Designing a nanobody against an Enterococcus PTS fructose IIA subunit

The target, the PTS fructose IIA subunit from Enterococcus, has this sequence: MTKVLCMSHGPLARGMVETAQFIIGKNQYLEYLCAYIDGNDDLEKTISEYVTANGVEPLIVVTDIFGGSINNEWMKYISTISSIHLIAGMNLSLVIELVVKLDSQQELTQLIQEAIKTSAQGLIYCNQLTYEEENEEF

The starting binder is a nanobody of 118 residues: QVQLVESGGGLVRPGGSLRLSCAASGSDFYVLNMGWYRQAPGKQRELVARITLNGDTEYADSVKGRFTISRDNAKNAVYLQMNSLKPEDTAVYYCNALILGRGIRDYWGQGTQVTVSS

A model of the two together, with the target as the first chain:
């Protein structure tokens, strides 16, 4: 029942969720909000309404930019609502790993930390790879 | 190390049927989607059918209504039931899987020959 919400400046979150679902199929627990487009200009109201609708269920929020306006607004909630887990830095492999592993019985903090580590390892300057690194299994 | 193991190819007469199987061997991974591609001599490799973890499917127009893709998530396996086979289905069929392990990577099988000939 844990949801994953992607939230971004502009359309990034929509593209992220649609791409993840192209890869893994439709998933009702993966959602998005795109701020500052489509009339979505009031961050405080938008986030407050989302939190209220989610109730007490665990929530993983993935924001685009650490210290950006969206991330800063969500920071206000994590100090008072322990069931909200906040991540800054959105990428496709992170989002996929979170969603597919939610049913794994793994504790959420551990899942989040492992997914962040794995996804960051996929940010590679490929021009500096050696032959052995190019053949390494992820 | 993940490996894809294909089986089920062979020679069949036009109008016949074959069932291809492909399984991902190994541990500690999630198969995000699997599918089949084919390549006939002198032609580019083309998608035949794909199935996602959550059951969404995609088929090439040339096989719709004749081929059915299915999966068994417990076995990390995908199957392609090929009915009403035609000579133009002759090709090497490759299993493909996109797999989440320590990261996300594509894996390819070695290919299995399907020949439809009288």
């Amino acid at each position: 029942m844990t949801k994953v919400l992607c939230m971004s400046h502009g359309p990034l979150a929509r593209g992220m969720v649609e791409t993840a679902q192209f890869i893994i199929g439709k998933n009702q627990y993966l959602e998005y909000l795109c701020a500052y487009i489509d009339g979505n200009d009031d961050l405080e109201k938008t986030i407050s309404e989302y939190v209220t609708a989610n109730g007490v269920e665990p929530l993983i929020v993935v924001t685009d930019i650490f210290g950006g306006s969206i991330n800063n607004e969500w920071m206000k909630y994590i100090s008072t609502i322990s069931s909200i887990h906040l991540i800054a830095g959105m990428n496709l492999s992170l989002v996929i790993e979170l969603v597919v592993k939610l049913d794994s019985q793994q504790e959420l903090t551990q899942l989040i930390q492992e997914a962040i580590k794995t996804s960051a390892q996929g940010l590679i300057y490929c021009n500096q790879l050696t032959y052995e690194e190019e053949n390494e299994e992820f | 190390q993940v490996q894809l193991v294909e089986s089920g190819g062979g020679l069949v007469r036009p109008g016949g049927s074959l069932r291809l199987s492909c399984a991902a061997s190994g541990s500690d991974f999630y198969v995000l989607n699997m599918g089949w591609y084919r390549q006939a001599p002198g032609k580019q490799r083309e998608l035949v059918a794909r199935i996602t973890l959550n059951g969404d499917t995609e088929y090439a127009d040339s096989v719709k209504g004749r081929f059915t893709i299915s999966r068994d998530n417990a076995k990390n396996a995908v199957y392609l039931q090929m009915n009403s086979l035609k000579p133009e289905d002759t090709a090497v069929y490759y299993c493909n899987a996109l797999i989440l392990g320590r990261g996300i990577r594509d894996y390819w099988g070695q290919g299995t020959q399907v020949t439809v000939s009288s």

The site on the target includes the helical residues Gln21 to Ile24 and the loop after them, a helical surface from Ser93 to Lys101, a patch around Thr118 and Gln121, and the acidic tail ending in Phe138. Nanobody residues are numbered sequentially, with no antibody scheme. All structures and binding effects here, however plausible, are computed and have not been measured. Each variant carries one new nanobody mutation and is compared with the template, the best design so far.

The mutation p.Asp56Tyr, in CDR2, is predicted to impair binding. Asp56 rests against target Gly25 and hydrogen-bonds to the backbone of Lys26, whereas tyrosine only grazes Gly25. Nearby, the nanobody's Asn54 loses its hydrogen bonds and packing with target Ile24. New contacts from binder Arg50 and Arg105 do not compensate, which suggests that the bulky ring unsettles CDR2's fit.

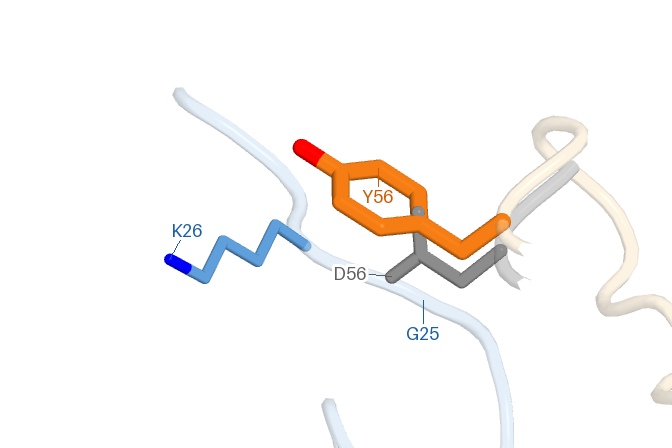
Close-up of p.Asp56Tyr with target Gly25 and Lys26, showing the old side chain in gray, the new one in orange and target residues in blue. Here and below, any dashes link polar atoms that lie close in one sampled model; a bond that most other predictions lack is treated as absent in the text.

In CDR3, p.Arg102Gly is predicted to be neutral. Arg102 hydrogen-bonds to the backbone of target Glu137 and Phe138 and packs against Phe138, while glycine merely brushes Thr118. Binder Arg105 and Tyr107 also lose hydrogen bonds to the tail. These bonds may be worth little because water competes for exposed polar groups. The template stays unchanged.

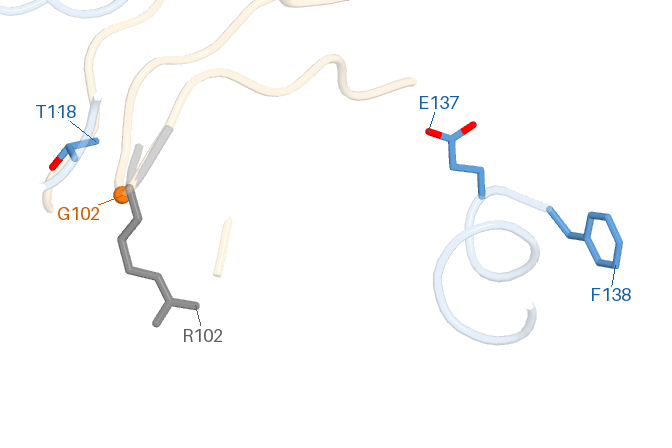
Position 102 in p.Arg102Gly, with target Thr118, Glu137 and Phe138.

With p.Thr52Met, in CDR2, predicted binding is about the same. Methionine lies against target Ile24 and Gly25, as threonine does. Binder Leu53 gains a backbone hydrogen bond to Ile24, while Asn54 gives up some contacts with Ile24 and Gly25. The gains and losses seem to cancel, and Thr52 is retained.

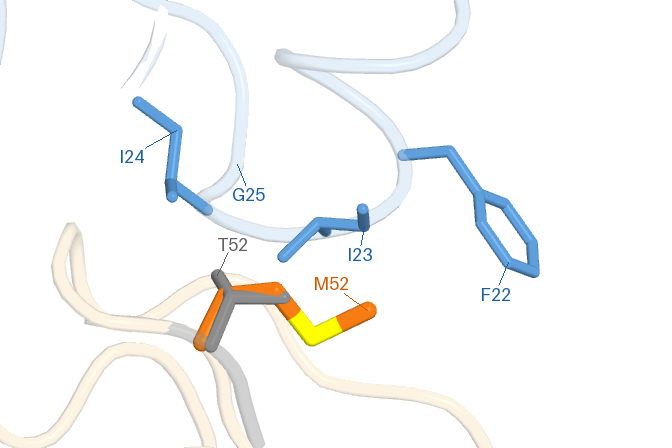
The p.Thr52Met mutation beside target residues Phe22 to Gly25.

The CDR3 mutation p.Gly103Leu is predicted to improve binding. Glycine has no side chain and makes only glancing contact with target Thr118 and Phe138. Leucine packs against Gln121 and the ring of Phe138, probably burying nonpolar surface that glycine leaves uncovered. This variant becomes the template.

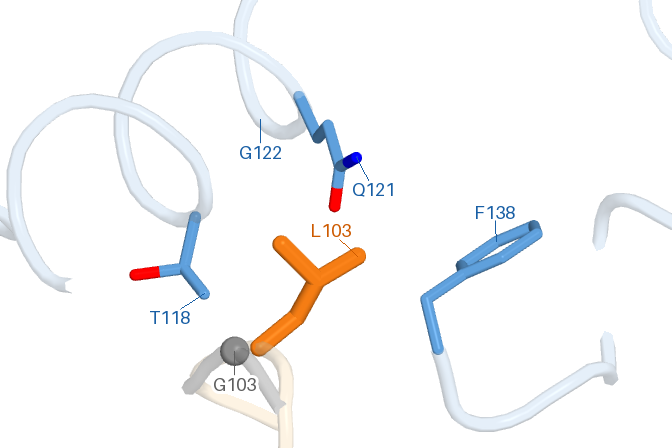
Close-up of p.Gly103Leu with target Thr118, Gln121, Gly122 and Phe138.

Further along CDR3, p.Tyr107Asn is disfavored by the calculation. Tyrosine hydrogen-bonds to target Glu137, and the shorter asparagine finds no lasting partner. That bond also disappears in the neutral p.Arg102Gly variant, so it may not be the whole explanation. The ring might also help support the loop.

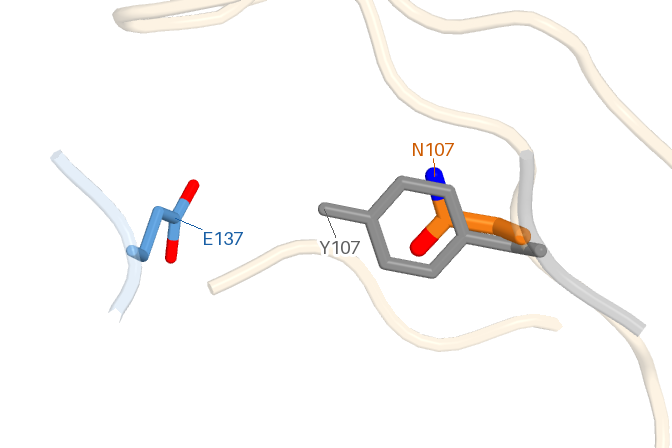
The p.Tyr107Asn mutation and target Glu137.

In CDR1, p.Leu32Val is predicted to be strongly deleterious. Leu32 sits against target Ile23, Ile24 and Ile96, a hydrophobic cluster that spans two helices. With valine, the nanobody cannot be placed on the target with confidence, so there are no new contacts to compare. Leucine's extra reach may be needed to fill this spot.

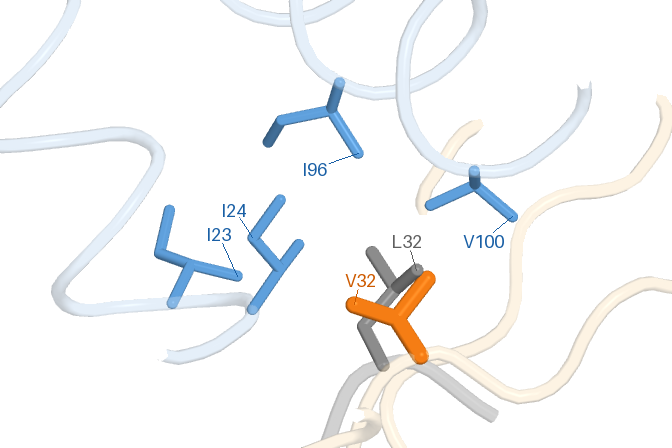
Position 32 in p.Leu32Val, with target Ile23, Ile24, Ile96 and Val100.

At the next CDR1 position, the p.Asn33Val variant is predicted to bind more weakly. Asn33 hydrogen-bonds to the backbone of target Ile23. Valine has no polar side-chain group and scarcely meets that residue. Although Ile23 is hydrophobic, the part it offers to this position appears to be its polar backbone.

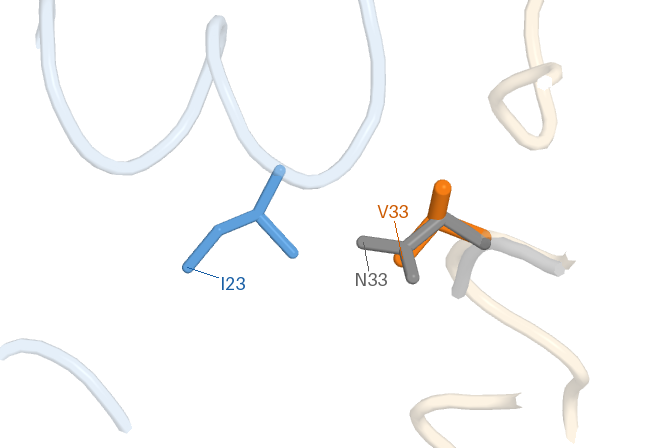
Close-up of p.Asn33Val with target Ile23.

The mutation p.Leu100Glu, in CDR3, is predicted to impair binding severely. Leu100 packs against target Glu97. Glutamate keeps that contact but brings a second negative charge close to it, and repulsion is the likely cost. A new salt bridge between binder Arg102 and target Glu136 does not rescue the variant.

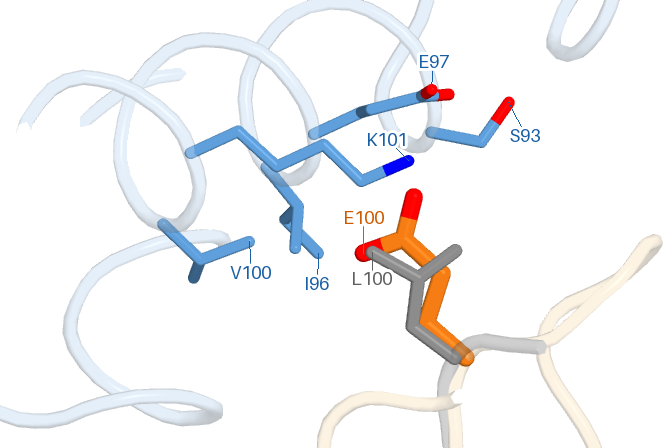
The p.Leu100Glu mutation with target Ser93, Ile96, Glu97, Val100 and Lys101.

Also in CDR3, p.Ile104Val is predicted to be deleterious. Ile104 packs against target Ser93 and Ile96, which lie a helical turn apart. Valine, one carbon smaller, loses Ile96 and only skims Ser93. The shorter side chain presumably leaves a gap against the helix.

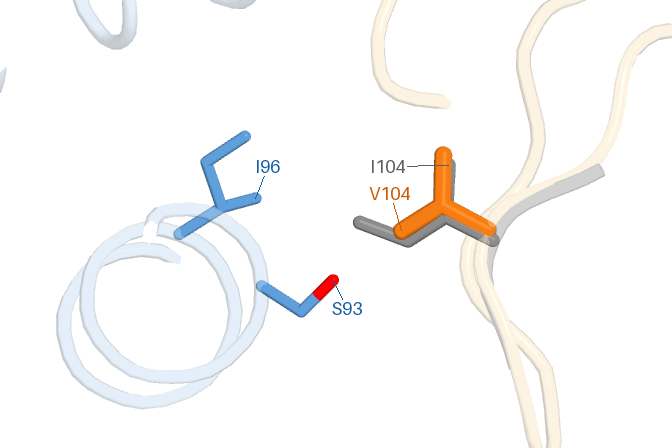
Position 104 in p.Ile104Val, with target Ser93 and Ile96.

Returning to position 102, p.Arg102Asn is neither favored nor disfavored by the calculation. In the current template, arginine hydrogen-bonds to target Gln121 and to the backbone of Phe138, and also packs against Phe138. Asparagine makes only faint contact with these residues and Thr118. Together with the glycine result, this suggests that arginine contributes little despite its contacts. The template keeps Arg102.

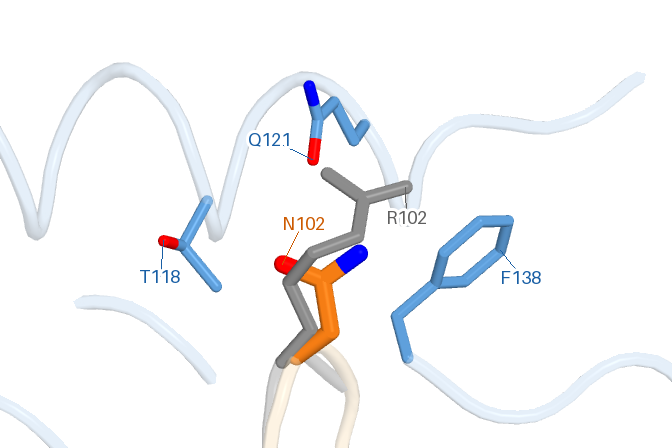
Close-up of p.Arg102Asn with target Thr118, Gln121 and Phe138.

Near the start of CDR3, the p.Leu98Gly variant is predicted to bind much more weakly. Leu98 packs against target Ile23, and with glycine no reliable bound arrangement emerges. Removing the side chain takes away a hydrophobic contact and may also make the base of the loop too flexible. The two effects cannot be separated here.

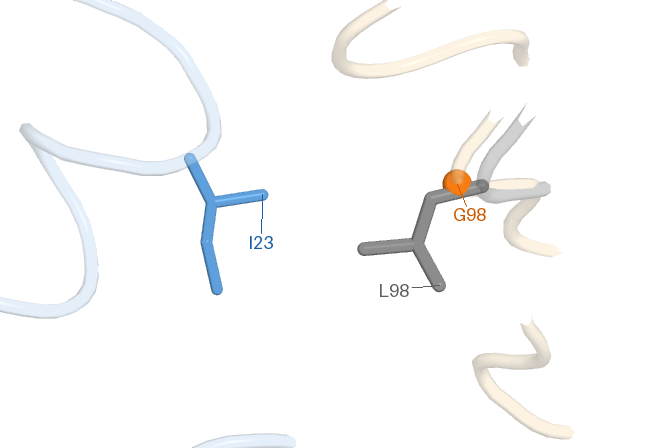
The p.Leu98Gly mutation and target Ile23.

Back in CDR2, p.Thr52Gly is strongly disfavored by the calculation. In this template, Thr52 packs against target Ile23, Ile24 and Gly25 and hydrogen-bonds to the Ile24 backbone. Glycine retains just a trace of contact with the two isoleucines. Binder Leu53 gains a backbone bond to Ile24 and Arg105 gains packing on Phe138, without making up the loss. Since methionine is tolerated in the earlier template, side-chain bulk probably matters more here than threonine's hydroxyl.

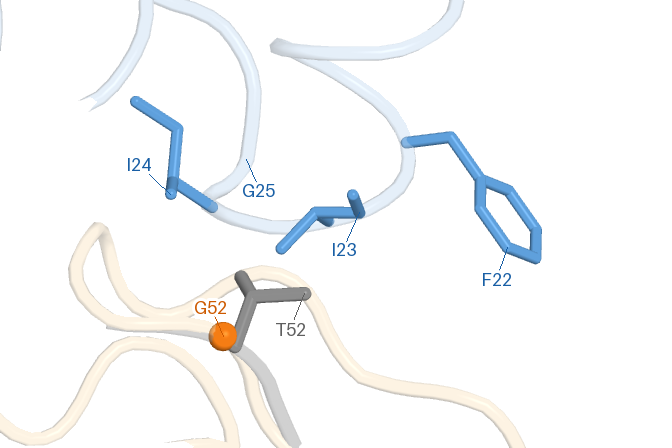
Position 52 in p.Thr52Gly, with target residues Phe22 to Gly25.

In CDR3, p.Leu103Val is predicted to weaken binding. Leucine packs against target Gln121 and Phe138, but valine hardly reaches Gln121 and misses Phe138. Binder Arg102 also loses its packing on Phe138, and Arg105 its hydrogen bond to the Glu136 backbone. With both glycine and valine falling behind leucine, length seems to matter as well as hydrophobicity.

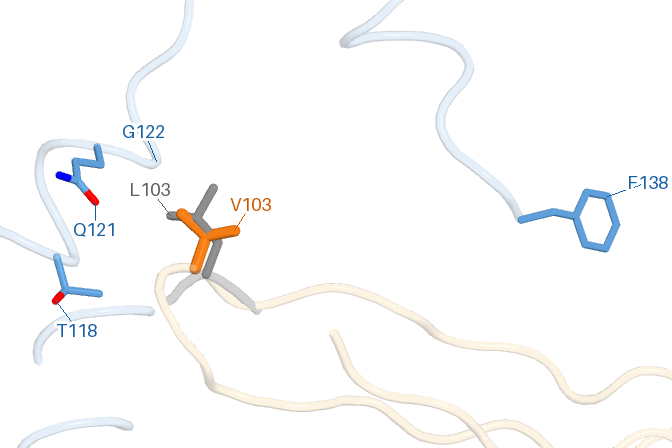
Close-up of p.Leu103Val with target Thr118, Gln121, Gly122 and Phe138.

At the neighboring position, p.Ile104Phe is predicted to be highly deleterious. Phenylalanine packs against target Ser93 and Ile96 just as isoleucine does, so the contacts alone do not explain the result. The broad, rigid ring may fit poorly. Taken with valine, it points to a narrow preference for isoleucine's size and shape.

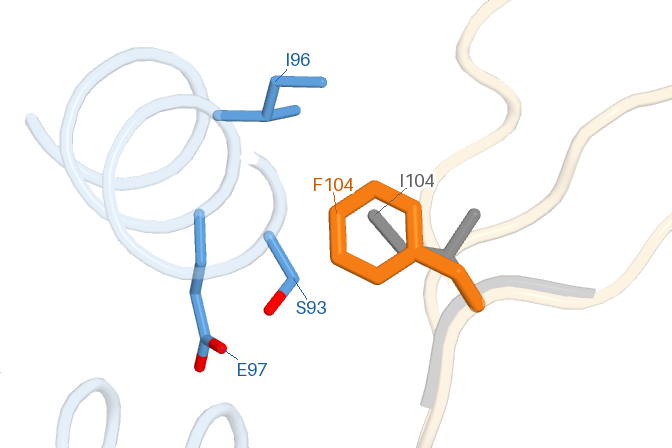
The p.Ile104Phe mutation with target Ser93, Ile96 and Glu97.

In CDR2, p.Asn54Tyr is predicted to be beneficial. Asn54 hydrogen-bonds through its side chain to the backbone of target Ile24, Gly25 and Lys26. Tyrosine gives up those bonds, keeps the backbone-to-backbone bond with Ile24 and the packing on Ile24 and Gly25, and extends to Asn27, Tyr29 and Val99. Binder Leu53 gains a backbone bond to Ile24, but it does so in both position 52 variants without an overall benefit. The ring's wider packing is therefore the likelier cause. This variant becomes the template.

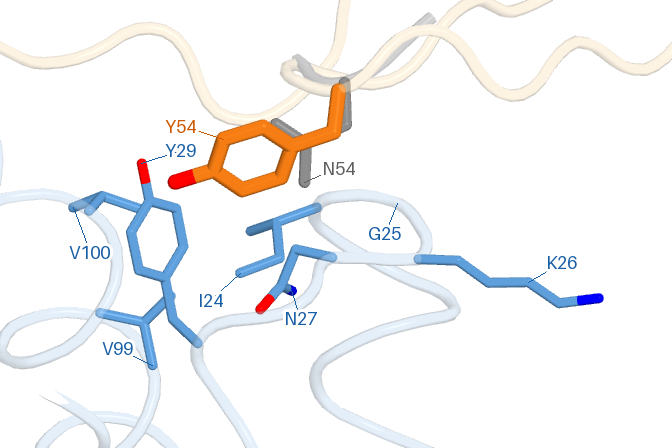
Close-up of p.Asn54Tyr with target Ile24, Gly25, Lys26, Asn27, Tyr29, Val99 and Val100.

The best design carries p.Gly103Leu and p.Asn54Tyr and is predicted to bind far more tightly than the starting nanobody, with moderate confidence in the modelled interface. Its sequence is: QVQLVESGGGLVRPGGSLRLSCAASGSDFYVLNMGWYRQAPGKQRELVARITLYGDTEYADSVKGRFTISRDNAKNAVYLQMNSLKPEDTAVYYCNALILGRLIRDYWGQGTQVTVSS

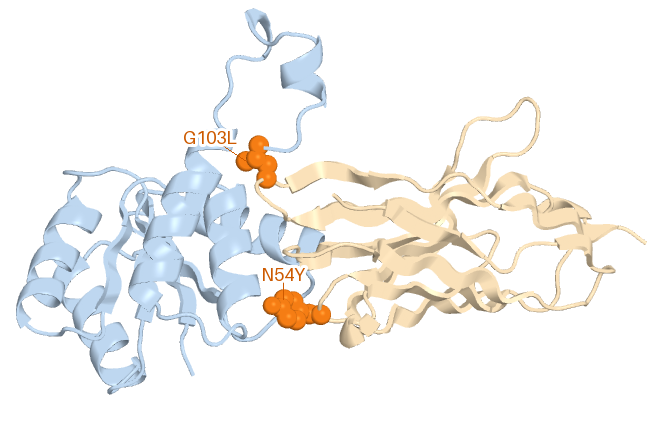
The whole final complex, with the target in pale blue, the nanobody in pale orange and the side chains that differ from the start as orange spheres.

Against this target, the predictions favor well-fitted nonpolar side chains on the surface formed by Ile23, Ile24 and Ile96. On the nanobody, that means leucine at 32, isoleucine at 104 and a side chain such as threonine or methionine at 52. Leucine is also favored over glycine at 98, although its target contact is not evident in the final model. At the edges, the predictions reward reach: binder Leu103 extends to target Gln121 and Phe138, and binder Tyr54 to target Asn27, Tyr29 and Val99.

Among the polar residues, the calculation favors keeping binder Asn33 and Asp56, which bond to the target backbone at Ile23 and Lys26. Binder Tyr107 is preferred to asparagine for less certain reasons, while position 102 tolerates both replacements tried. The changes to avoid, by these predictions, are shortening the hydrophobic side chains, placing glycine at 52 or 98, putting an aromatic ring at 56 or 104, and setting a negative charge at binder position 100, next to target Glu97.